# Editing an antibody Fv against RlpA

The target is the bacterial probable endolytic peptidoglycan transglycosylase RlpA: MSWFPENSSVNHAASTSPDVLMDTKNRFHVAEGKASYYGKEFHGRKTASGEHFNRFNFTAAHRSLAFGTNVKVTNLDNGKNVMVRINDRGPFMKGRIIDVSPAAAREIGLYGTGTANVRIEAYN

The starting Fv, with heavy (HC) and light (LC) chains each numbered sequentially: VH: QITLKESGPTLVKPTQTLTLTCTVSGFSLTSYDVNWIRQPPGKALEWLGVILNGGDKNYNAAFMSRLTITKDNSKNQVVLTMNNMDPVDTATYYCARPLPRSHSITLDYWGQGTLVTVSS VL: DIQMTQSPSSLSASVGDRVTITCKASQDIFNLVAWYQQKPGKAPKLLIYDASYRYTGVPDRFSGSGYGTDFTFTISSLQPEDIATYFCQQGKDETPTFGQGTKLEIK

Backbone model:
Amino acid sequence: MSWFPENSSVNHAASTSPDVLMDTKNRFHVAEGKASYYGKEFHGRKTASGEHFNRFNFTAAHRSLAFGTNVKVTNLDNGKNVMVRINDRGPFMKGRIIDVSPAAAREIGLYGTGTANVRIEAYN
Amino acid sequence: QITLKESGPTLVKPTQTLTLTCTVSGFSLTSYDVNWIRQPPGKALEWLGVILNGGDKNYNAAFMSRLTITKDNSKNQVVLTMNNMDPVDTATYYCARPLPRSHSITLDYWGQGTLVTVSS
Amino acid sequence: DIQMTQSPSSLSASVGDRVTITCKASQDIFNLVAWYQQKPGKAPKLLIYDASYRYTGVPDRFSGSGYGTDFTFTISSLQPEDIATYFCQQGKDETPTFGQGTKLEIK
């Protein structure tokens, strides 16, 4: 019996190679850098993806990750994390690798401090 | 009232070092980045560099070998130093502040600019 | 390294005319373009950011549009005080670059 019934539905399909598990989990990018969050004035404005920014949703801006990519953001100062979906481009500041929504910032204790050191892990 | 004002020499000889000071008011240098931009007479604007609110710097690669940006947060001053000036460096020099929490450099407040002429 | 090519380099129009200026980016910059107005002897003023959003206090006659590589700036009804040079700026990379400008004159 494999560990990996279809997450999908493979209930006992085969011993599953690590490569298949890695592909299924789809972690393809890991980076560390600084994070910040959107200002209030951006609420309702059109993002680079064409989606309107909602400060209450768990979304983020990244320079190059495809729109729709799920990213785990871990605040390295406190160990808290949150999943966000990429729907915007930026930040284009040296050393800053992601800007998250205010809702996501609250989840990881970034709101109020302004910036934090984070690790990001992108998933397909 | 948000203001930025450039000050320094208006005439510099070739090979000399230019030092310009941007004095800011109405906002804190610990909260906002400050950019330097220049405009040669009749030509396009050229971004020179930025000093971030935390003190980190990023310079345009074309100028980085001779450009230094520093600041004194308590004096509300940002200083541009450019070595080995040449007549092609004749330009109006501006300091500018970006839109807060923008994902890209978008400059909403500019100083009035100061013309620096480089000639023998 | 992103080049912004602006068109036209100059134009002359009458009060009340619709004026259109374009910028083309050498690569995809999404919506990350700003438009500035610069009057003779003055510092630039921000008019439009993120392709289409008017900065605070900018009159409704100024607008912008575009995504990707092709961007348009429009003055819907030209006024005498709009004599200026207009230019675009890309914000996609860490080194912003500017179009060469469009000098606007009134007939």
């Amino acid at each position: 019996m494999s560990w990996f019934p279809e997450n999908s539905s493979v209930n006992h399909a085969a011993s599953t190679s690590p490569d298949v598990l890695m592909d299924t989990k789809n972690r393809f990018h890991v980076a560390e850098g600084k994070a910040s969050y959107y200002g209030k004035e951006f609420h309702g404005r059109k993002t680079a993806s064409g989606e309107h920014f909602n400060r209450f949703n768990f979304t983020a801006a990244h320079r190059s990750l495809a729109f729709g990519t799920n990213v785990k953001v871990t605040n390295l100062d406190n160990g808290k994390n949150v999943m966000v979906r990429i729907n915007d481009r930026g930040p284009f500041m040296k050393g800053r690798i992601i800007d998250v929504s205010p809702a996501a910032a609250r989840e990881i204790g970034l709101y109020g401090t302004g910036t934090a050191n984070v690790r990001i892990e992108a998933y397909n | 009232q948000i203001t930025l004002k450039e000050s320094g020499p208006t005439l510099v000889k070739p090979t000399q070092t230019l030092t310009l000071t941007c004095t800011v008011s109405g906002f804190s240098l610990t909260s906002y980045d400050v950019n330097w931009i220049r405009q040669p007479p009749g030509k396009a604007l050229e971004w020179l560099g930025v000093i971030l609110n935390g003190g980190d710097k990023n310079y345009n690669a074309a100028f980085m070998s001779r450009l230094t940006i520093t600041k004194d947060n308590s004096k509300n001053q940002v200083v541009l130093t450019m070595n080995n000036m040449d007549p092609v460096d004749t330009a109006t020099y501006y300091c500018a502040r970006p839109l807060p929490r923008s994902h890209s450099i978008t400059l909403d407040y500019w100083g009035q600019g100061t013309l620096v002429t480089v000639s023998s | 390294d992103i080049q912004m090519t602006q068109s036209p380099s100059s134009l002359s129009a009458s009060v009340g005319d619709r004026v259109t200026i374009t910028c083309k980016a050498s690569q995809d910059i999404f919506n990350l373009v700003a438009w500035y107005q610069q009057k003779p002897g003055k510092a630039p003023k921000l008019l439009i950011y993120d392709a289409s959003y008017r900065y605070t206090g900018v009159p409704d006659r100024f607008s912008g549009s575009g995504y990707g590589t092709d961007f348009t700036f429009t003055i819907s009804s030209l006024q005498p005080e709009d004599i200026a040079t207009y230019f675009c700026q890309q914000g996609k990379d860490e080194t912003p670059t500017f179009g060469q400008g469009t000098k606007l004159e009134i007939k």

Nothing here is measured, as both the structures and the effects on binding are a model's predictions.

## LC K92W

What does tryptophan do in place of LC K92, in CDR-L3? It makes the modelled interaction weaker. A flexible, charged side chain gives way to a bulky aromatic one, but neither design can be placed reliably on RlpA, so contacts cannot explain the loss. The starting design remains the baseline.

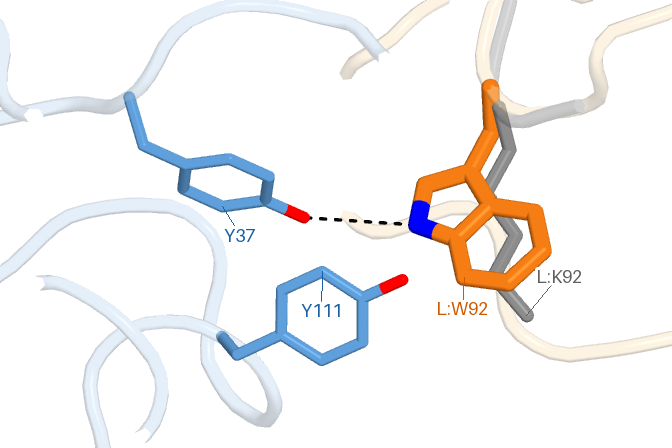
LC K92W with target Y37 and Y111, the old binder laid onto the new pose (old side chain gray, new orange, target blue). Only one of the repeated predictions is pictured each time, with dashes for its possible hydrogen bonds; a bond that most other predictions lack is treated as absent in the text.

## HC S102I and LC K92F

How does HC S102I, in CDR-H3, fare together with LC K92F? The modelled interaction gets weaker, and both edits are dropped. Each replaces a polar side chain with a hydrophobic one. The pose is still uncertain, and their effects cannot be separated.

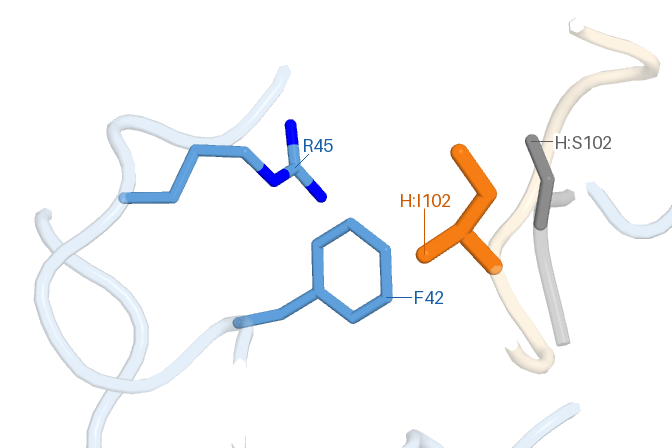
HC S102I with target F42 and R45.

## HC G54D

What follows when HC G54, in CDR-H2, becomes aspartate? The modelled interaction gets much stronger. The Fv now has a well-defined pose, in which HC D54 forms a salt bridge with K34 on a target strand. Glycine has no side chain to offer that lysine, so the new charge pair plausibly anchors the loop. This mutant becomes the baseline.

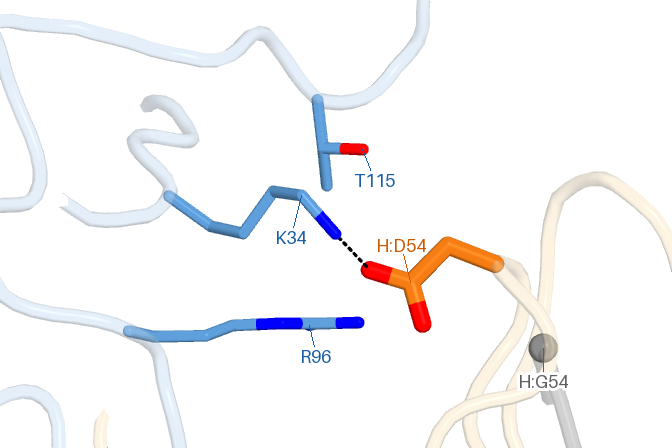
HC G54D with target K34, R96 and T115.

## HC D33Y

What is the effect of HC D33Y, in CDR-H1? A much weaker modelled interaction results, so the edit is discarded. The aspartate only grazes target M93 and R96, yet with tyrosine the pose becomes uncertain. The ring may be too large here, or a negative charge near target R96 may matter more than the light contact suggests.

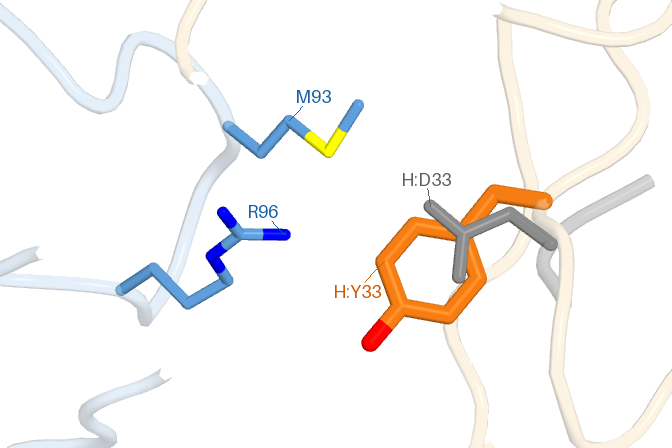
HC D33Y with target M93 and R96.

## HC D33Q

How does glutamine compare with HC D33? The modelled interaction is weaker, though it suffers less than with tyrosine. HC Q33 still brushes target M93 but no longer touches target R96. Elsewhere, HC D56 switches its salt bridge from target K34 to K94, HC L52 packs against target K94, and the HC S102 backbone hydrogen-bonds to target R96.

Both replacements remove the negative charge, which suggests that it is useful beside the arginine. The baseline keeps its aspartate.

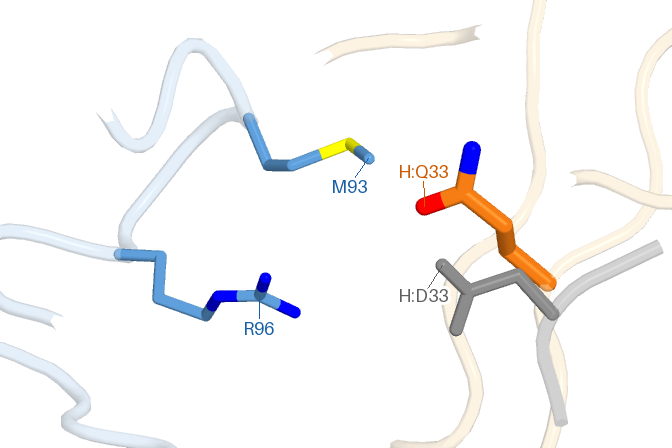
HC D33Q with target M93 and R96.

## LC K92L

What happens with LC K92L? The modelled interaction becomes much weaker, and lysine stays. In the baseline it rests against target F92, whereas the mutant has no reliable placement. Leucine might seem a natural partner for an aromatic ring, but lysine can pack with its unbranched carbon chain while leaving its charge in water. That may be why all the hydrophobic replacements tried here belong to poorer mutants.

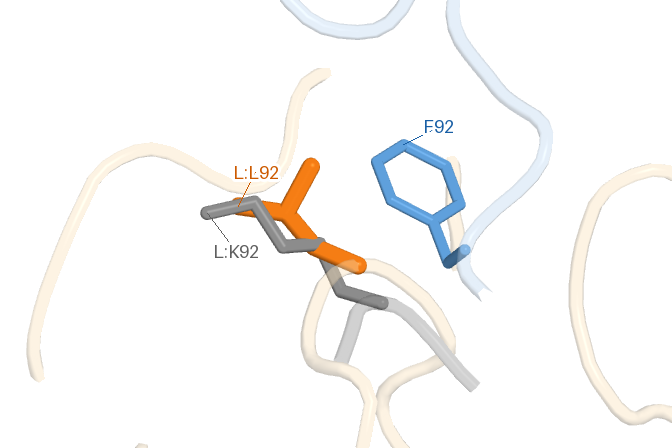
LC K92L with target F92.

## LC N31W and LC E94D

What comes of combining LC N31W in CDR-L1 with LC E94D in CDR-L3? The pair leaves the modelled interaction much weaker and is not kept. In the baseline, LC N31 just reaches target K46. LC E94 does far more, packing against target R63, M93 and K94, forming a salt bridge with that arginine and hydrogen-bonding to that lysine's backbone.

The mutant lacks a dependable pose. Aspartate may be too short for these contacts despite its matching charge, or tryptophan may crowd the interface.

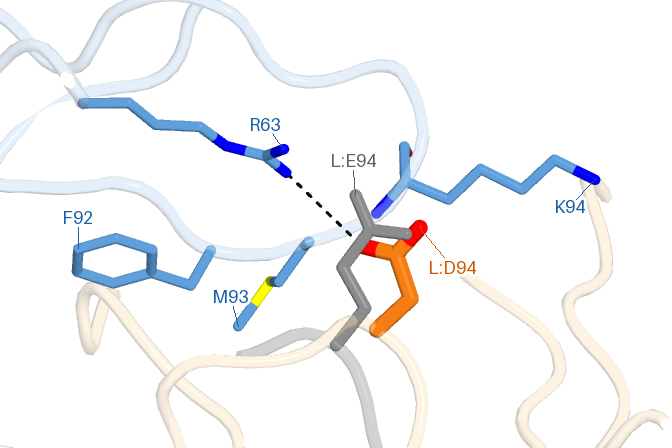
LC E94D with target R63, F92, M93 and K94.

## HC R101I

How does the design respond to HC R101I, in CDR-H3? Its modelled interaction gets much weaker. The arginine lies along target Y37, Y38 and G39, with hydrogen bonds to target S36, Y37 and the G114 backbone. With isoleucine, no clear pose emerges. A short, branched hydrocarbon probably cannot replace that reach and hydrogen bonding, and HC R101 is retained.

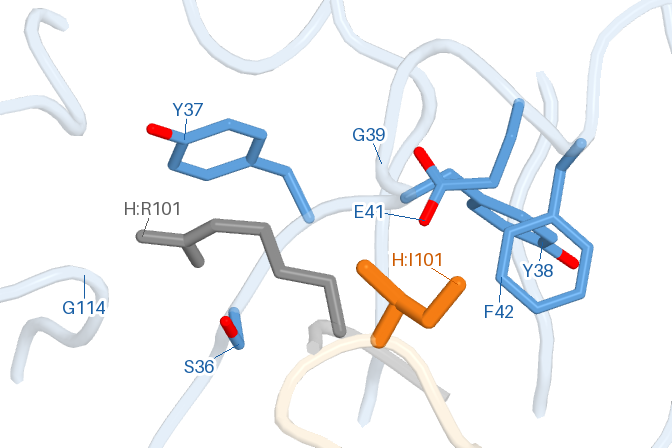
HC R101I with target S36, Y37, Y38, G39 and G114.

## HC S104G

What if HC S104, also in CDR-H3, becomes glycine? The modelled interaction is much weaker, so serine stays. It makes only a glancing contact with target M93, which does not explain why the mutant's placement turns uncertain. Glycine may loosen a loop whose shape positions its neighbours.

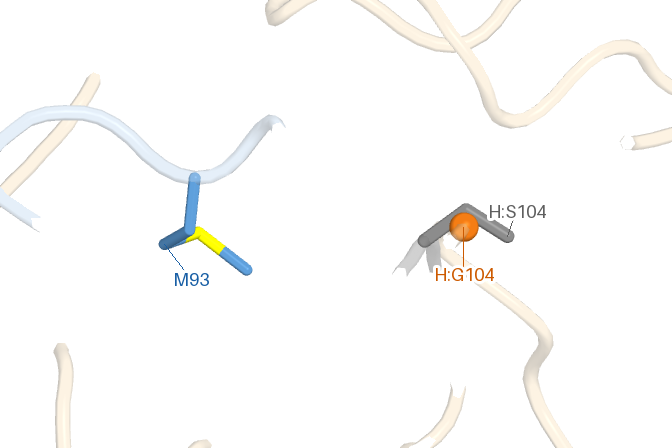
HC S104G with target M93.

## HC R101T and LC E94I

Where do HC R101T and LC E94I together take the design? They give a much weaker modelled interaction, and the baseline is unchanged. No trustworthy pose remains. Threonine is probably too short to span target S36 to G39 as arginine does, and isoleucine cannot form glutamate's salt bridge with target R63. The share of each edit is unknown.

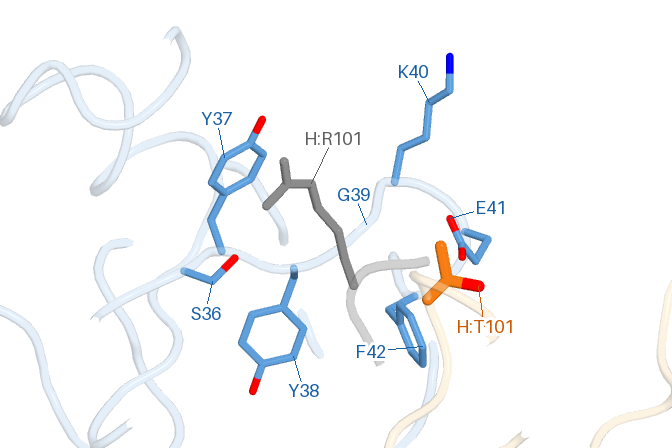
HC R101T, laid onto the baseline pose, with target residues S36 through F42.

## HC H103F

What does HC H103F do in CDR-H3? It makes the modelled interaction much weaker and is set aside. Histidine packs against target Y38, A61 and D99, hydrogen-bonds to target Y38 and D99, and shares a backbone hydrogen bond with target F92. The mutant cannot be placed with confidence. Phenylalanine keeps a ring but has no polar side-chain atoms, so this site appears to need more than packing.

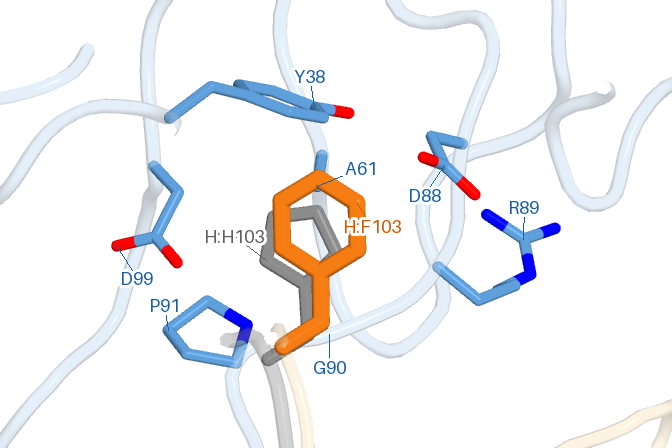
HC H103F, laid onto the baseline pose, with target Y38, A61, D88, P91 and D99.

## HC H103R

How does arginine fare in place of HC H103? The modelled interaction gets stronger. HC R103 keeps the packing against target Y38, A61 and D99 and the backbone bond with target F92. It loses histidine's side-chain hydrogen bonds but reaches target P91 and D88, forming a salt bridge with the latter. A long, positive side chain seems to suit this acidic site.

Meanwhile, LC Y49 meets target F42, the HC S102 backbone bonds to target R96, and HC D56 trades target K34 for K94 as its salt-bridge partner. HC H103R joins HC G54D in the baseline.

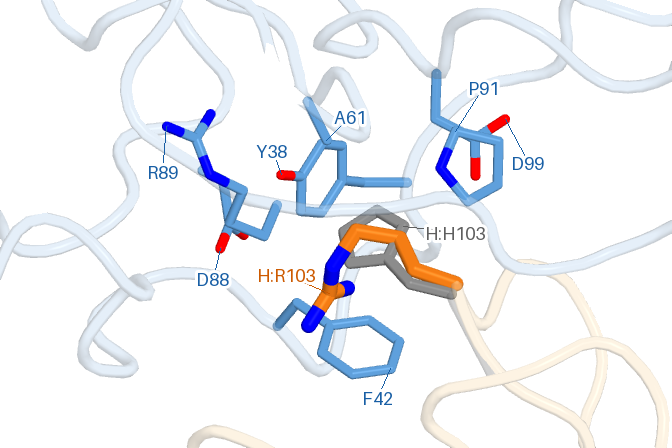
HC H103R with target Y38, A61, D88, P91 and D99.

## LC Y53F

What results from LC Y53F, in CDR-L2? The modelled interaction is essentially unchanged. Both rings pack against target R45, but only tyrosine hydrogen-bonds to the backbone of target K46. That bond apparently adds little, perhaps because water can serve instead. The baseline keeps tyrosine.

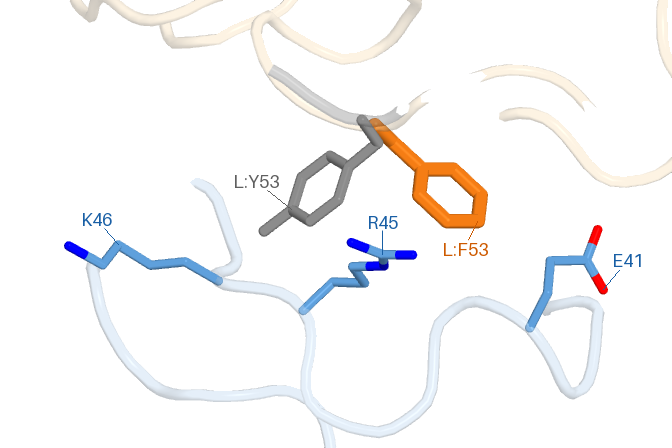
LC Y53F with target E41, R45 and K46.

## HC D54T and LC G91N

What happens when HC D54T accompanies LC G91N, in CDR-L3? The modelled interaction turns much weaker, and neither edit is carried forward. The pose becomes doubtful. Threonine cannot keep the salt bridge with target K34, while asparagine adds bulk where glycine skims target F92. Losing the charge pair is a likely cause given the HC G54D result, but crowding could also contribute.

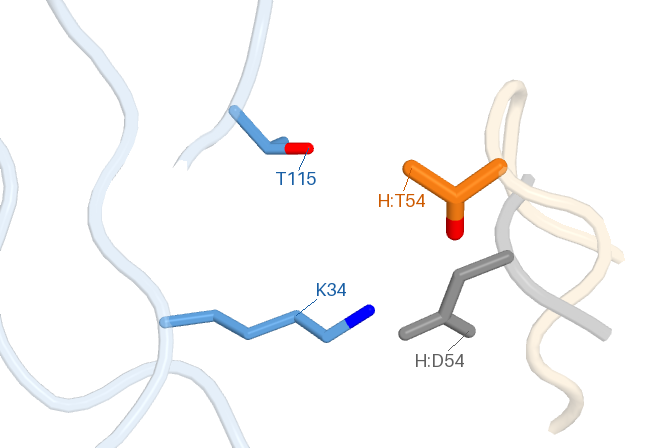
HC D54T with target K34 and T115.

## LC F30L and LC N31K

How do the neighbouring CDR-L1 edits LC F30L and LC N31K perform? Together they make the modelled interaction stronger, and both enter the baseline. LC L30 keeps phenylalanine's packing against target R89 and adds target F92. LC K31 hydrogen-bonds to the backbone of target K46, a residue that asparagine only brushes.

Farther away, HC R103 gains contact with target G90 and moves its salt bridge from target D88 to D99, while LC Y67 loses a hydrogen bond to the target A48 backbone. Neither edit can be credited alone.

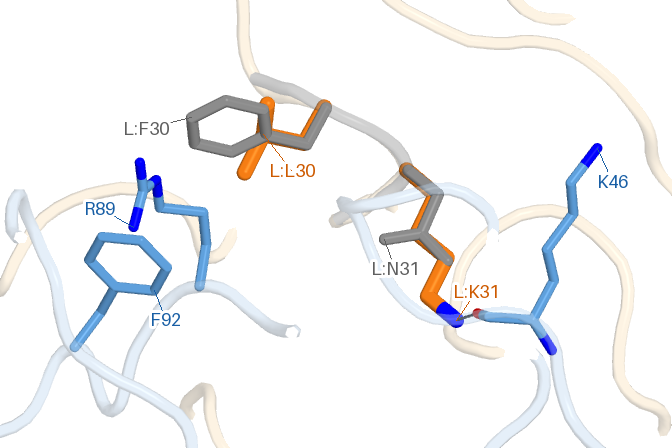
LC F30L and LC N31K with target K46, R89 and F92.

## HC G54D, HC H103R, LC F30L and LC N31K together

The best design of the series carries these four edits. Its predicted pose is confident, and its modelled interaction is much stronger than that of the start.

Its sequence: VH: QITLKESGPTLVKPTQTLTLTCTVSGFSLTSYDVNWIRQPPGKALEWLGVILNDGDKNYNAAFMSRLTITKDNSKNQVVLTMNNMDPVDTATYYCARPLPRSRSITLDYWGQGTLVTVSS VL: DIQMTQSPSSLSASVGDRVTITCKASQDILKLVAWYQQKPGKAPKLLIYDASYRYTGVPDRFSGSGYGTDFTFTISSLQPEDIATYFCQQGKDETPTFGQGTKLEIK

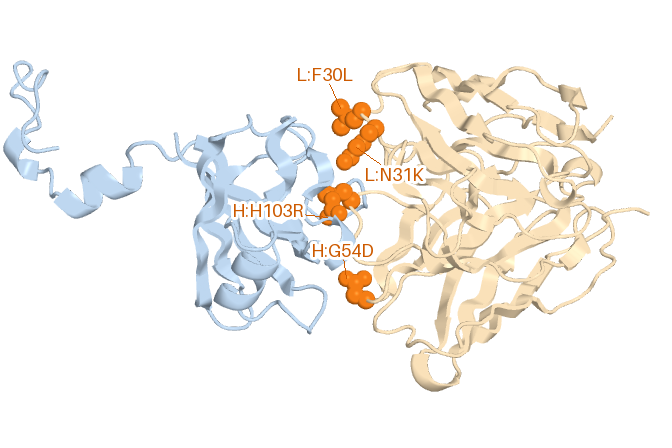
The whole complex, with RlpA pale blue, the Fv pale orange and the side chains that differ from the start as orange spheres.

## What RlpA wants from a binder

The predictions favor complementary charges with enough reach: aspartate at HC 54 for target K34, arginine at HC 103 for target D88 or D99, and probably glutamate at LC 94 for target R63. They also favor arginine at HC 101, along target Y37 and G39. Packing surrounds these anchors, with LC L30, L32 and K92 against target F92, HC I105 against target M93, and either tyrosine or phenylalanine at LC 53 against target R45.

They disfavor hydrophobic replacements at HC 101, HC 103 and LC 92. They also argue for keeping aspartate at HC 33 and serine at HC 104, where slight contact with the target does not make a residue safe to change.